Nanobody mutations against a bacterial bAvd-like domain-containing protein

Target sequence: MFYENMPLYLLLIEILKIEYTYIHNVQKEYKYSLGDEVICLTWNIIDLFIEAQTTNANTGEKKKIVTTIAQKLECLKLRIRFLTELKQLSLHQTTHINELVVGIGKMIGSWQKNV

Starting nanobody, numbered sequentially like the target: QVQLVESGGGLVQAGGSLRLSCAVSGRISSDSTFGWFRQAPGKEREFVATILWDIPVSLYADSVKGRFTISRDTAKNMVFLQMNSLKIEDTALYYCAVLRDISPDMLLRASEYDYWGQGTQVTVSS

A model of the two together, with the target as the first chain:
Amino acid sequence: MFYENMPLYLLLIEILKIEYTYIHNVQKEYKYSLGDEVICLTWNIIDLFIEAQTTNANTGEKKKIVTTIAQKLECLKLRIRFLTELKQLSLHQTTHINELVVGIGKMIGSWQKNV
Amino acid sequence: QVQLVESGGGLVQAGGSLRLSCAVSGRISSDSTFGWFRQAPGKEREFVATILWDIPVSLYADSVKGRFTISRDTAKNMVFLQMNSLKIEDTALYYCAVLRDISPDMLLRASEYDYWGQGTQVTVSS
């Protein structure tokens, strides 16, 4: 698939793999609620990214999709912060995920300007 | 205007290591992305690694993943490529490049980069 070599896709897949790894060790009372939401939001962002690749930029529909991706990224950031505050992620794990989220956010921000 | 000067290339035996440096002069915005590309004789220039300037998020070509590490030093305006476990097929002219933007679809293609260094030769012998 042509989008599989795009930097944003590669980073989204990278963060998804890291989330599955880190959420594995989250305590049960948070794993199947907040943990699952983190993974689900990331999948939703990936699905929207794929949809945007087949959407015509001239209709404004693509811009709408990219805006929704940005909103869901903010929701993801909040849930990661809460897992850290609940001591379900270490400082190292949180720093690792947050660096990727910031990089993804910069790419989405540039995309919003150009779509 | 941005200028890039690569250094650190040379001759090395297979299995060895080299560290390439890219000295950057001119204005570097926080939205800049730096990349290493390489070109072997008779082949097209290929992507090796890229790094965002503001935050050290990096991507690698599959052929170098696990062996090469891109890094940057924003205080010294330097980009580096640490190359370990070198193979004969890593022999190429290595280029540092900068794109003064961040894009979901640009960072891996040589044609998308704005400014280029002159290159530094890496030769891996058996």
């Amino acid at each position: 698939m042509f989008y599989e070599n795009m930097p944003l896709y590669l980073l989204l897949i990278e963060i998804l793999k890291i989330e599955y790894t880190y959420i594995h060790n989250v305590q049960k009372e948070y794993k199947y609620s907040l943990g699952d939401e983190v993974i689900c939001l990331t999948w939703n962002i990936i699905d929207l990214f794929i949809e945007a690749q087949t959407t015509n930029a001239n209709t404004g529909e693509k811009k709408k999709i990219v805006t929704t991706i940005a909103q869901k990224l903010e929701c993801l950031k909040l849930r990661i912060r809460f897992l850290t505050e609940l001591k379900q992620l270490s400082l190292h794990q949180t720093t690792h995920i947050n660096e990727l989220v910031v990089g993804i956010g910069k790419m989405i921000g540039s995309w919003q300007k150009n779509v | 205007q941005v200028q890039l000067v690569e250094s650190g290339g040379g001759l090395v035996q297979a299995g060895g290591s080299l560290r390439l440096s890219c000295a950057v002069s001119g204005r570097i915005s926080s939205d800049s992305t730096f990349g290493w590309f390489r070109q072997a004789p008779g082949k097209e220039r290929e992507f090796v690694a890229t790094i965002l300037w503001d935050i050290p998020v990096s991507l690698y070509a599959d052929s170098v993943k696990g062996r090469f590490t891109i890094s940057r030093d924003t205080a010294k305006n330097m980009v580096f490529l640490q190359m370990n476990s070198l193979k004969i097929e890593d022999t190429a002219l290595y280029y540092c490049a900068v794109l003064r933007d961040i894009s979901p679809d640009m960072l891996l293609r040589a044609s998308e980069y704005d400014y280029w260094g002159q290159g530094t030769q890496v030769t891996v012998s058996s």

All structures and outcomes here are model predictions, not experimental measurements.

1. The binder's Leu52, in CDR2, only grazes target Gly103. What does L52G do to the starting design? Prediction: Computed affinity falls sharply, and the model finds no reliable pose. So slight a contact hardly explains this; glycine may loosen the loop.

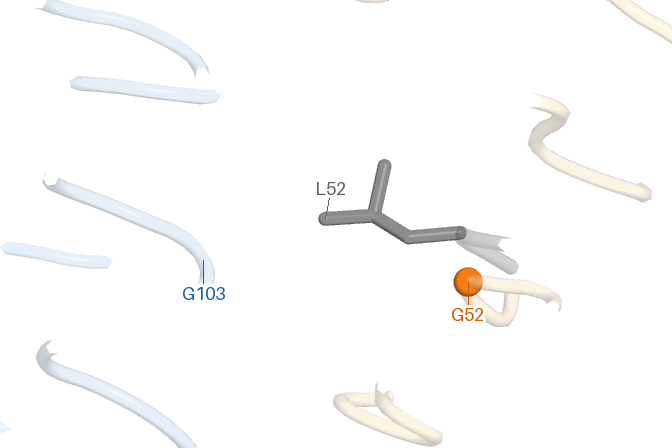
L52G beside target Gly103, with the old side chain gray, the new one orange and the target's residues blue. Only one of the repeated predictions is pictured each time, with dashes for its possible hydrogen bonds; only those that persist from model to model count as bonds in the text.

2. The binder's Asp31 (CDR1) brushes target Lys106, while its Asp54 (CDR2) packs against that lysine and forms a salt bridge. How does D31Y+D54Y fare? Prediction: The pair is predicted to impair binding severely. Placement on the target becomes uncertain. Removing negative charge near Lys106 is a plausible cause, though neither mutation is isolated.

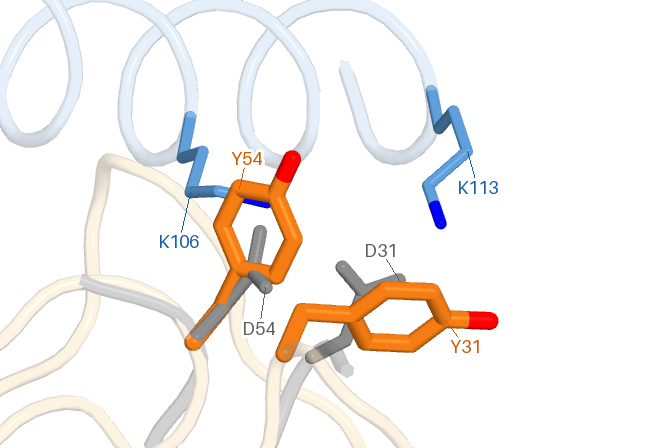
D31Y+D54Y laid onto the earlier pose, with target Lys106 and Lys113.

3. The binder's Leu59 (CDR2) rests on target Pro7, Leu10 and Leu11. Its Ile102 (CDR3) lies against target Lys106 and Met107, with a backbone hydrogen bond to Ser110. What follows from L59F+I102E? Prediction: Predicted affinity falls steeply, with no dependable pose. Glutamate may suit the greasy methionine poorly, but either mutation could be responsible.

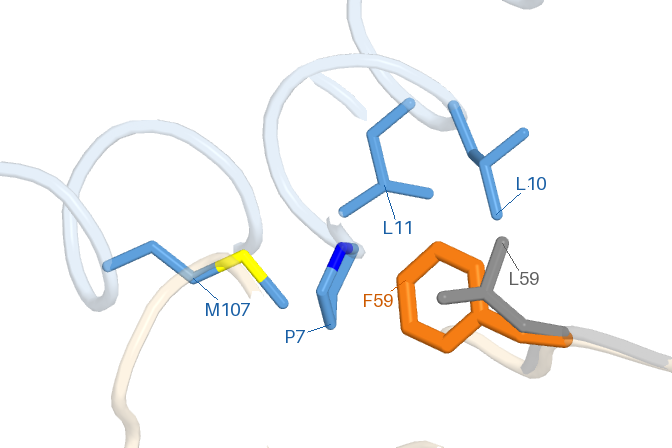
L59F laid onto the earlier pose, with target Pro7, Leu10, Leu11 and Met107.

4. What if only the binder's Ile102, against target Lys106 and Met107, changes, through I102W? Prediction: This is predicted to impair binding, so the starting design remains the incumbent. No trustworthy pose emerges; the indole may be too bulky here.

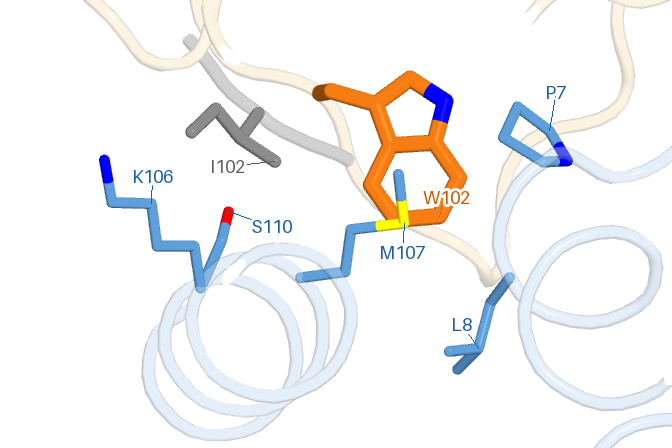
I102W among target Pro7, Leu8, Lys106, Met107 and Ser110.

5. The binder's Leu59 covers target Pro7, Leu10 and Leu11, and its Pro104 (CDR3) meets target Leu8 and Trp111. What does L59W+P104Y do? Prediction: Predicted affinity rises greatly, and this variant becomes the incumbent. Trp59 keeps leucine's contacts, adds target Met107 and hydrogen-bonds to Pro7's backbone. Tyr104 packs against target Met6, Leu8, Phe49, Met107 and Trp111, with hydrogen bonds to Trp111 and, backbone to backbone, Leu8. Fuller hydrophobic coverage and new hydrogen bonds probably help, though the credit cannot be divided.

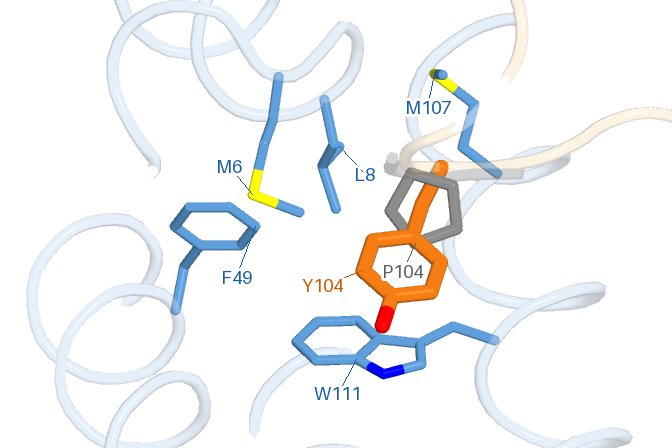
P104Y among target Met6, Leu8, Phe49, Met107 and Trp111.

6. In the incumbent, the binder's Asp31 forms a salt bridge with target Lys106. Does D31E matter? Prediction: Modelled affinity is essentially unchanged, and Asp31 stays. Glutamate makes the same bridge, suggesting that either acid serves.

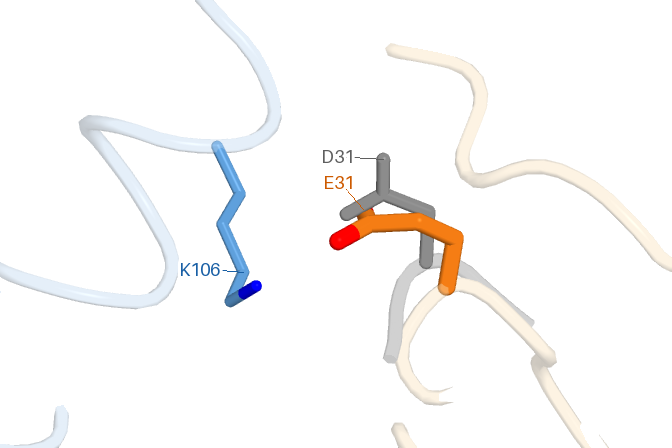
D31E beside target Lys106.

7. The binder's Pro56, in CDR2, now leans on target Glu99. What comes of P56R? Prediction: Predicted affinity falls. Arginine forms a salt bridge with Glu99, but the binder's Ile55 loses contact with that residue. An exposed ion pair may not repay the loss of proline's rigidity.

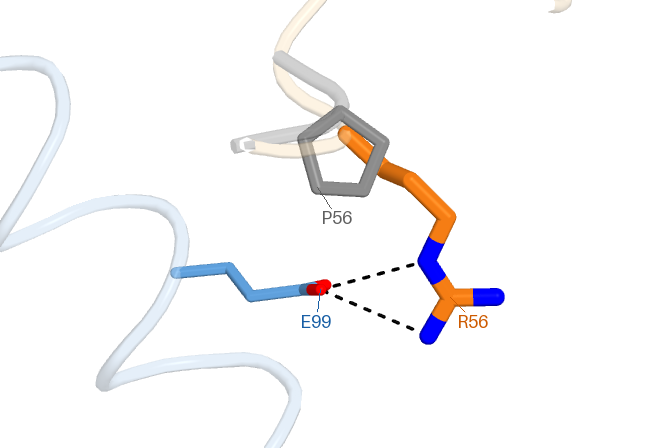
P56R beside target Glu99.

8. The binder's Asp54 pairs with the charge of target Lys106. How does D54Q compare? Prediction: The mutation is predicted to impair binding. Glutamine still packs on Lys106 but offers a neutral hydrogen bond, and the binder's Trp59 leaves target Leu11. The negative charge appears to matter.

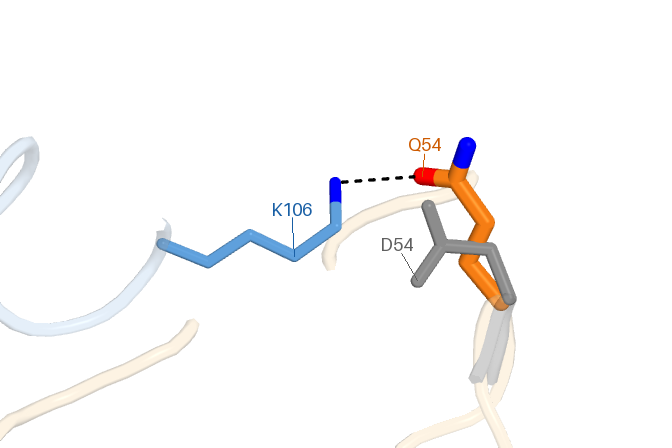
D54Q beside target Lys106.

9. The binder's Val57 (CDR2) sits on target Leu11 and Leu100, while its Ser103 (CDR3) skims Pro7, Met107 and Ser110. What about V57F+S103G? Prediction: A large fall in affinity is predicted. Phe57 additionally reaches target Glu99, which the binder's Ile55 and Pro56 lose, and Gly103 only grazes target Met107. The ring may crowd CDR2, or glycine may slacken CDR3.

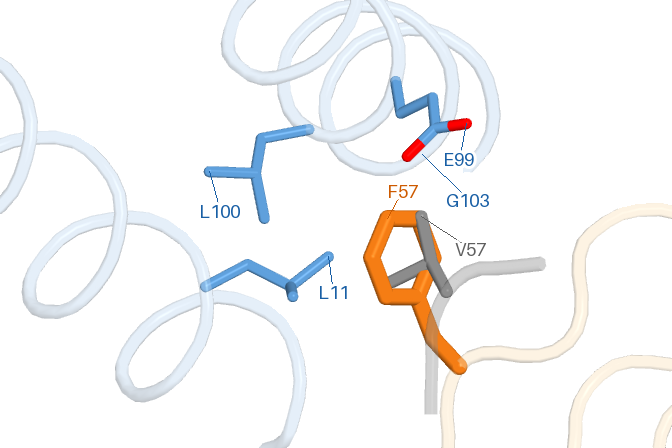
V57F with target Leu11, Glu99, Leu100 and Gly103.

10. The binder's Tyr104 fills the patch around target Leu8, Phe49 and Trp111. What happens with Y104D? Prediction: Computed affinity holds about level, and tyrosine is retained. Aspartate gives up Phe49 and Trp111 but packs against target Met6, Pro7, Leu8 and Met107 and hydrogen-bonds to Leu8's backbone. The ring thus seems dispensable when such contacts remain.

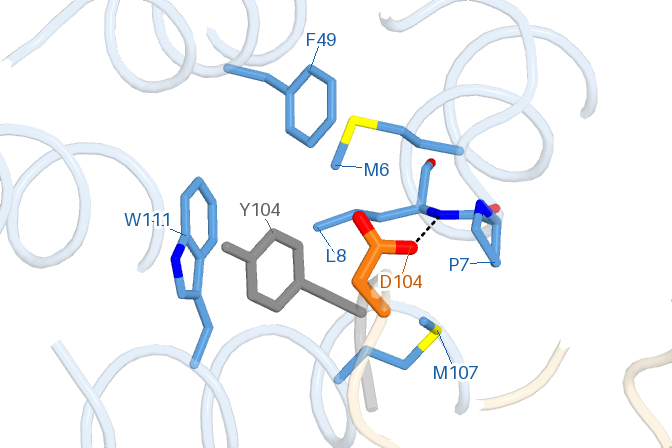
Y104D among target Met6, Pro7, Leu8, Phe49, Met107 and Trp111.

11. The binder's Ser30, in CDR1, makes only glancing contact with target Lys106. What is the effect of S30T? Prediction: Expected binding is much the same, so serine stays. Threonine is just as peripheral, and its extra methyl apparently finds nothing to cover.

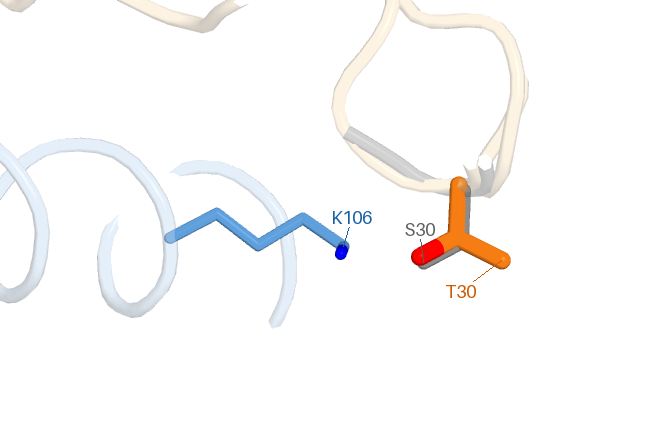
S30T near target Lys106.

12. The binder's Leu108, in CDR3, packs against target Pro7. Where does L108V lead? Prediction: Predicted affinity falls. Valine scarcely reaches Pro7, and the binder's Tyr104 loses its Met107 contact and Trp111 hydrogen bond. Leucine's length probably helps seat the loop.

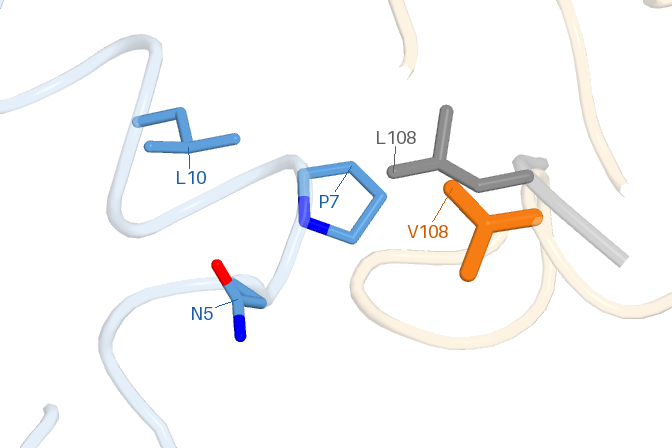
L108V with target Asn5, Pro7 and Leu10.

13. The binder's Ile102 still contacts target Lys106, Met107 and Ser110. How does I102V fare? Prediction: It is predicted to improve binding and joins the incumbent. Valine keeps the packing on Lys106 and Met107, and the binder's Asp101 takes over hydrogen bonding to Ser110, although Tyr104 loses its Met107 contact and Trp111 hydrogen bond. Together with I102W, this suggests a tight space that suits a compact side chain.

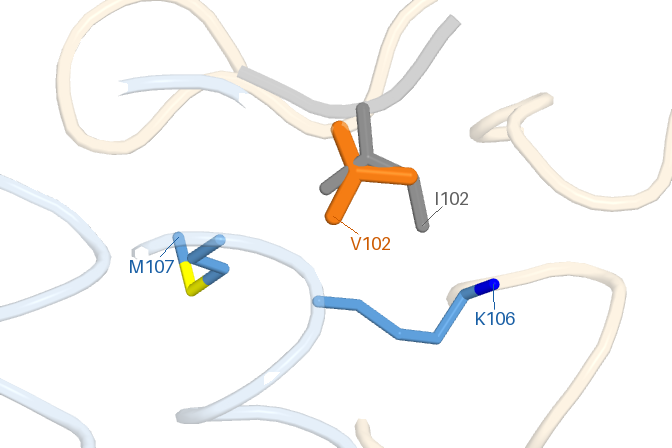
I102V against target Lys106 and Met107.

14. The binder's Leu52 lies at the edge of contact with target Gly103. What does L52Y bring? Prediction: The model expects it to impair binding. Tyrosine packs on target Gly103 and Lys106, but the binder's Asp101 loses Ser110, Val102 loses Met107 and Ile55 loses Glu99. Since glycine also fared poorly, leucine may be the size that best supports the loops.

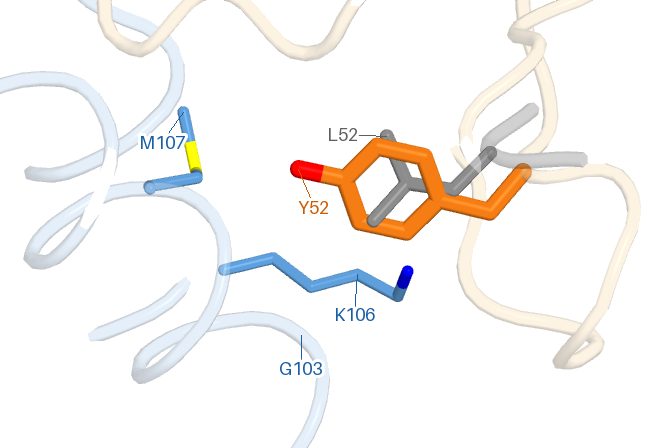
L52Y with target Gly103, Lys106 and Met107.

15. The binder's Val57 touches target Leu11 and Leu100, and its Leu107 (CDR3) touches Pro7. What results from V57P+L107F? Prediction: Predicted affinity falls a long way. Pro57 keeps valine's partners and Phe107 adds target Met107, yet the hydrogen bonds from binder Trp59 to Pro7 and Asp101 to Ser110 disappear. Proline may distort the backbone leading to Trp59, though the phenylalanine could also be at fault.

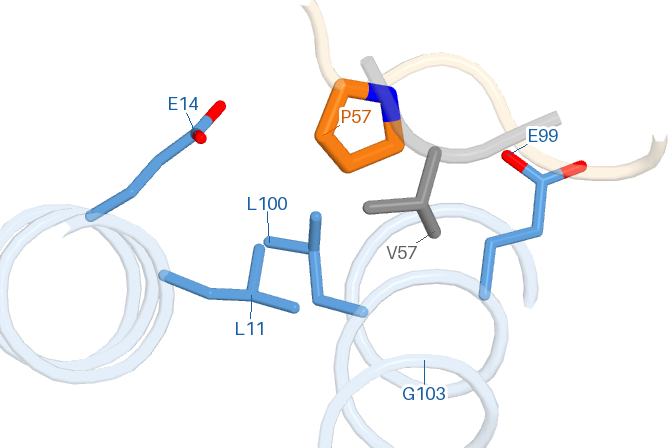
V57P with target Leu11, Glu14, Glu99, Leu100 and Gly103.

16. The binder's Ile55, in CDR2, nestles against target Glu99 and Val102. How does I55F turn out? Prediction: The swap is predicted to impair binding heavily. Phenylalanine keeps Val102 but loses Glu99, so a flat ring probably fits this helix surface less well than a branched chain.

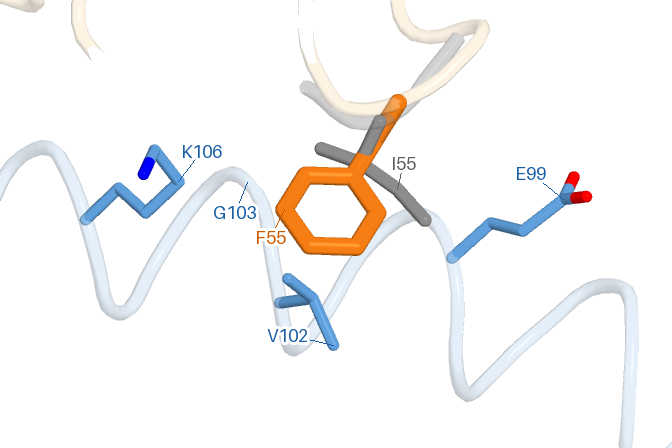
I55F with target Glu99, Val102, Gly103 and Lys106.

17. The binder's Tyr104 packs on target Leu8, Phe49 and Trp111 and shares a backbone hydrogen bond with Leu8. What does Y104G do? Prediction: Modelled affinity falls drastically. Glycine merely brushes target Pro7 and Met107. Aspartate was tolerated, so the likely cause is losing both packing and the bond to Leu8, perhaps with added flexibility.

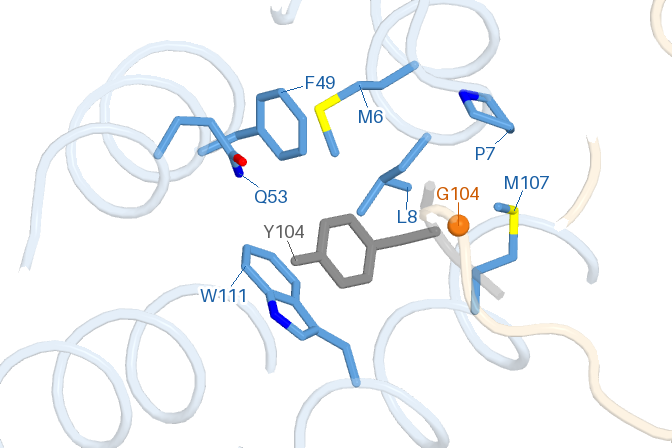
Y104G with target Met6, Pro7, Leu8, Phe49, Gln53, Met107 and Trp111.

18. The binder's Leu99, in CDR3, has no lasting contact with the target. What is the effect of L99G? Prediction: Predicted affinity rises, making this variant the incumbent. Glycine also stays clear of the target, while the binder's Ser30 gains a backbone hydrogen bond to target Lys106. The effect seems indirect, perhaps through the loops settling differently.

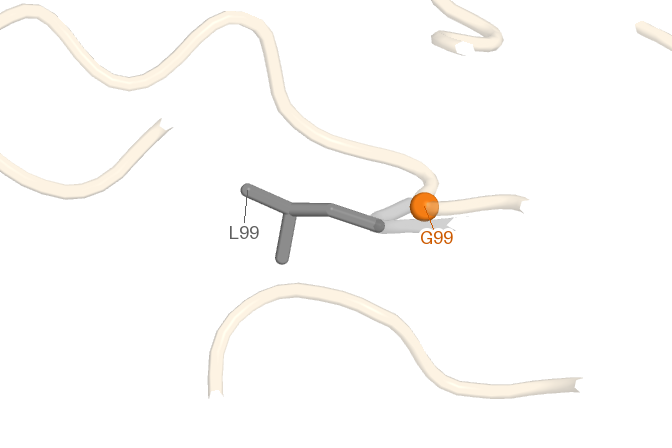
L99G, with no target residue close enough to be drawn.

The best design overall carries L59W+L99G+I102V+P104Y. It has a confidently modelled interface and is predicted to bind far better than the starting nanobody.

Final sequence: QVQLVESGGGLVQAGGSLRLSCAVSGRISSDSTFGWFRQAPGKEREFVATILWDIPVSWYADSVKGRFTISRDTAKNMVFLQMNSLKIEDTALYYCAVGRDVSYDMLLRASEYDYWGQGTQVTVSS

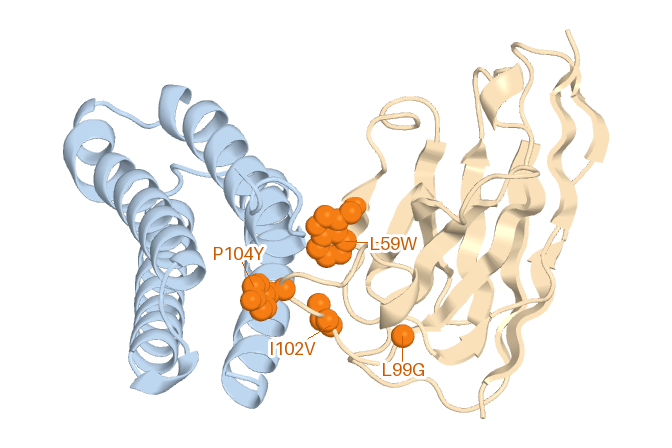
The final complex, with the target pale blue, the binder pale orange and side chains that differ from the start as orange spheres.

Against this target, the predictions favor covering the hydrophobic surface around Pro7, Leu8, Leu10, Leu11 and Met107 while hydrogen-bonding to its exposed backbone. On the binder, that means tryptophan at 59, leucine's reach at 108, and a residue at 104 that packs on and bonds to target Leu8, as tyrosine and aspartate both do. Target Lys106 is best met by acids, with aspartate at binder position 54 and either acid at 31. Compact side chains suit the neighboring helix surface: the binder's Ile55, Pro56, Val57 and Val102. Leucine is favored at binder position 52, and glycine over leucine at 99.

The predictions argue against aromatic rings at binder positions 52, 55 and 102, glycine at 52 or 104, arginine at 56, valine at 108 and a neutral residue at 54. Replacing Val57 also looks risky, though it was only tried alongside other mutations. A new contact is no guarantee of higher predicted affinity when it displaces existing ones.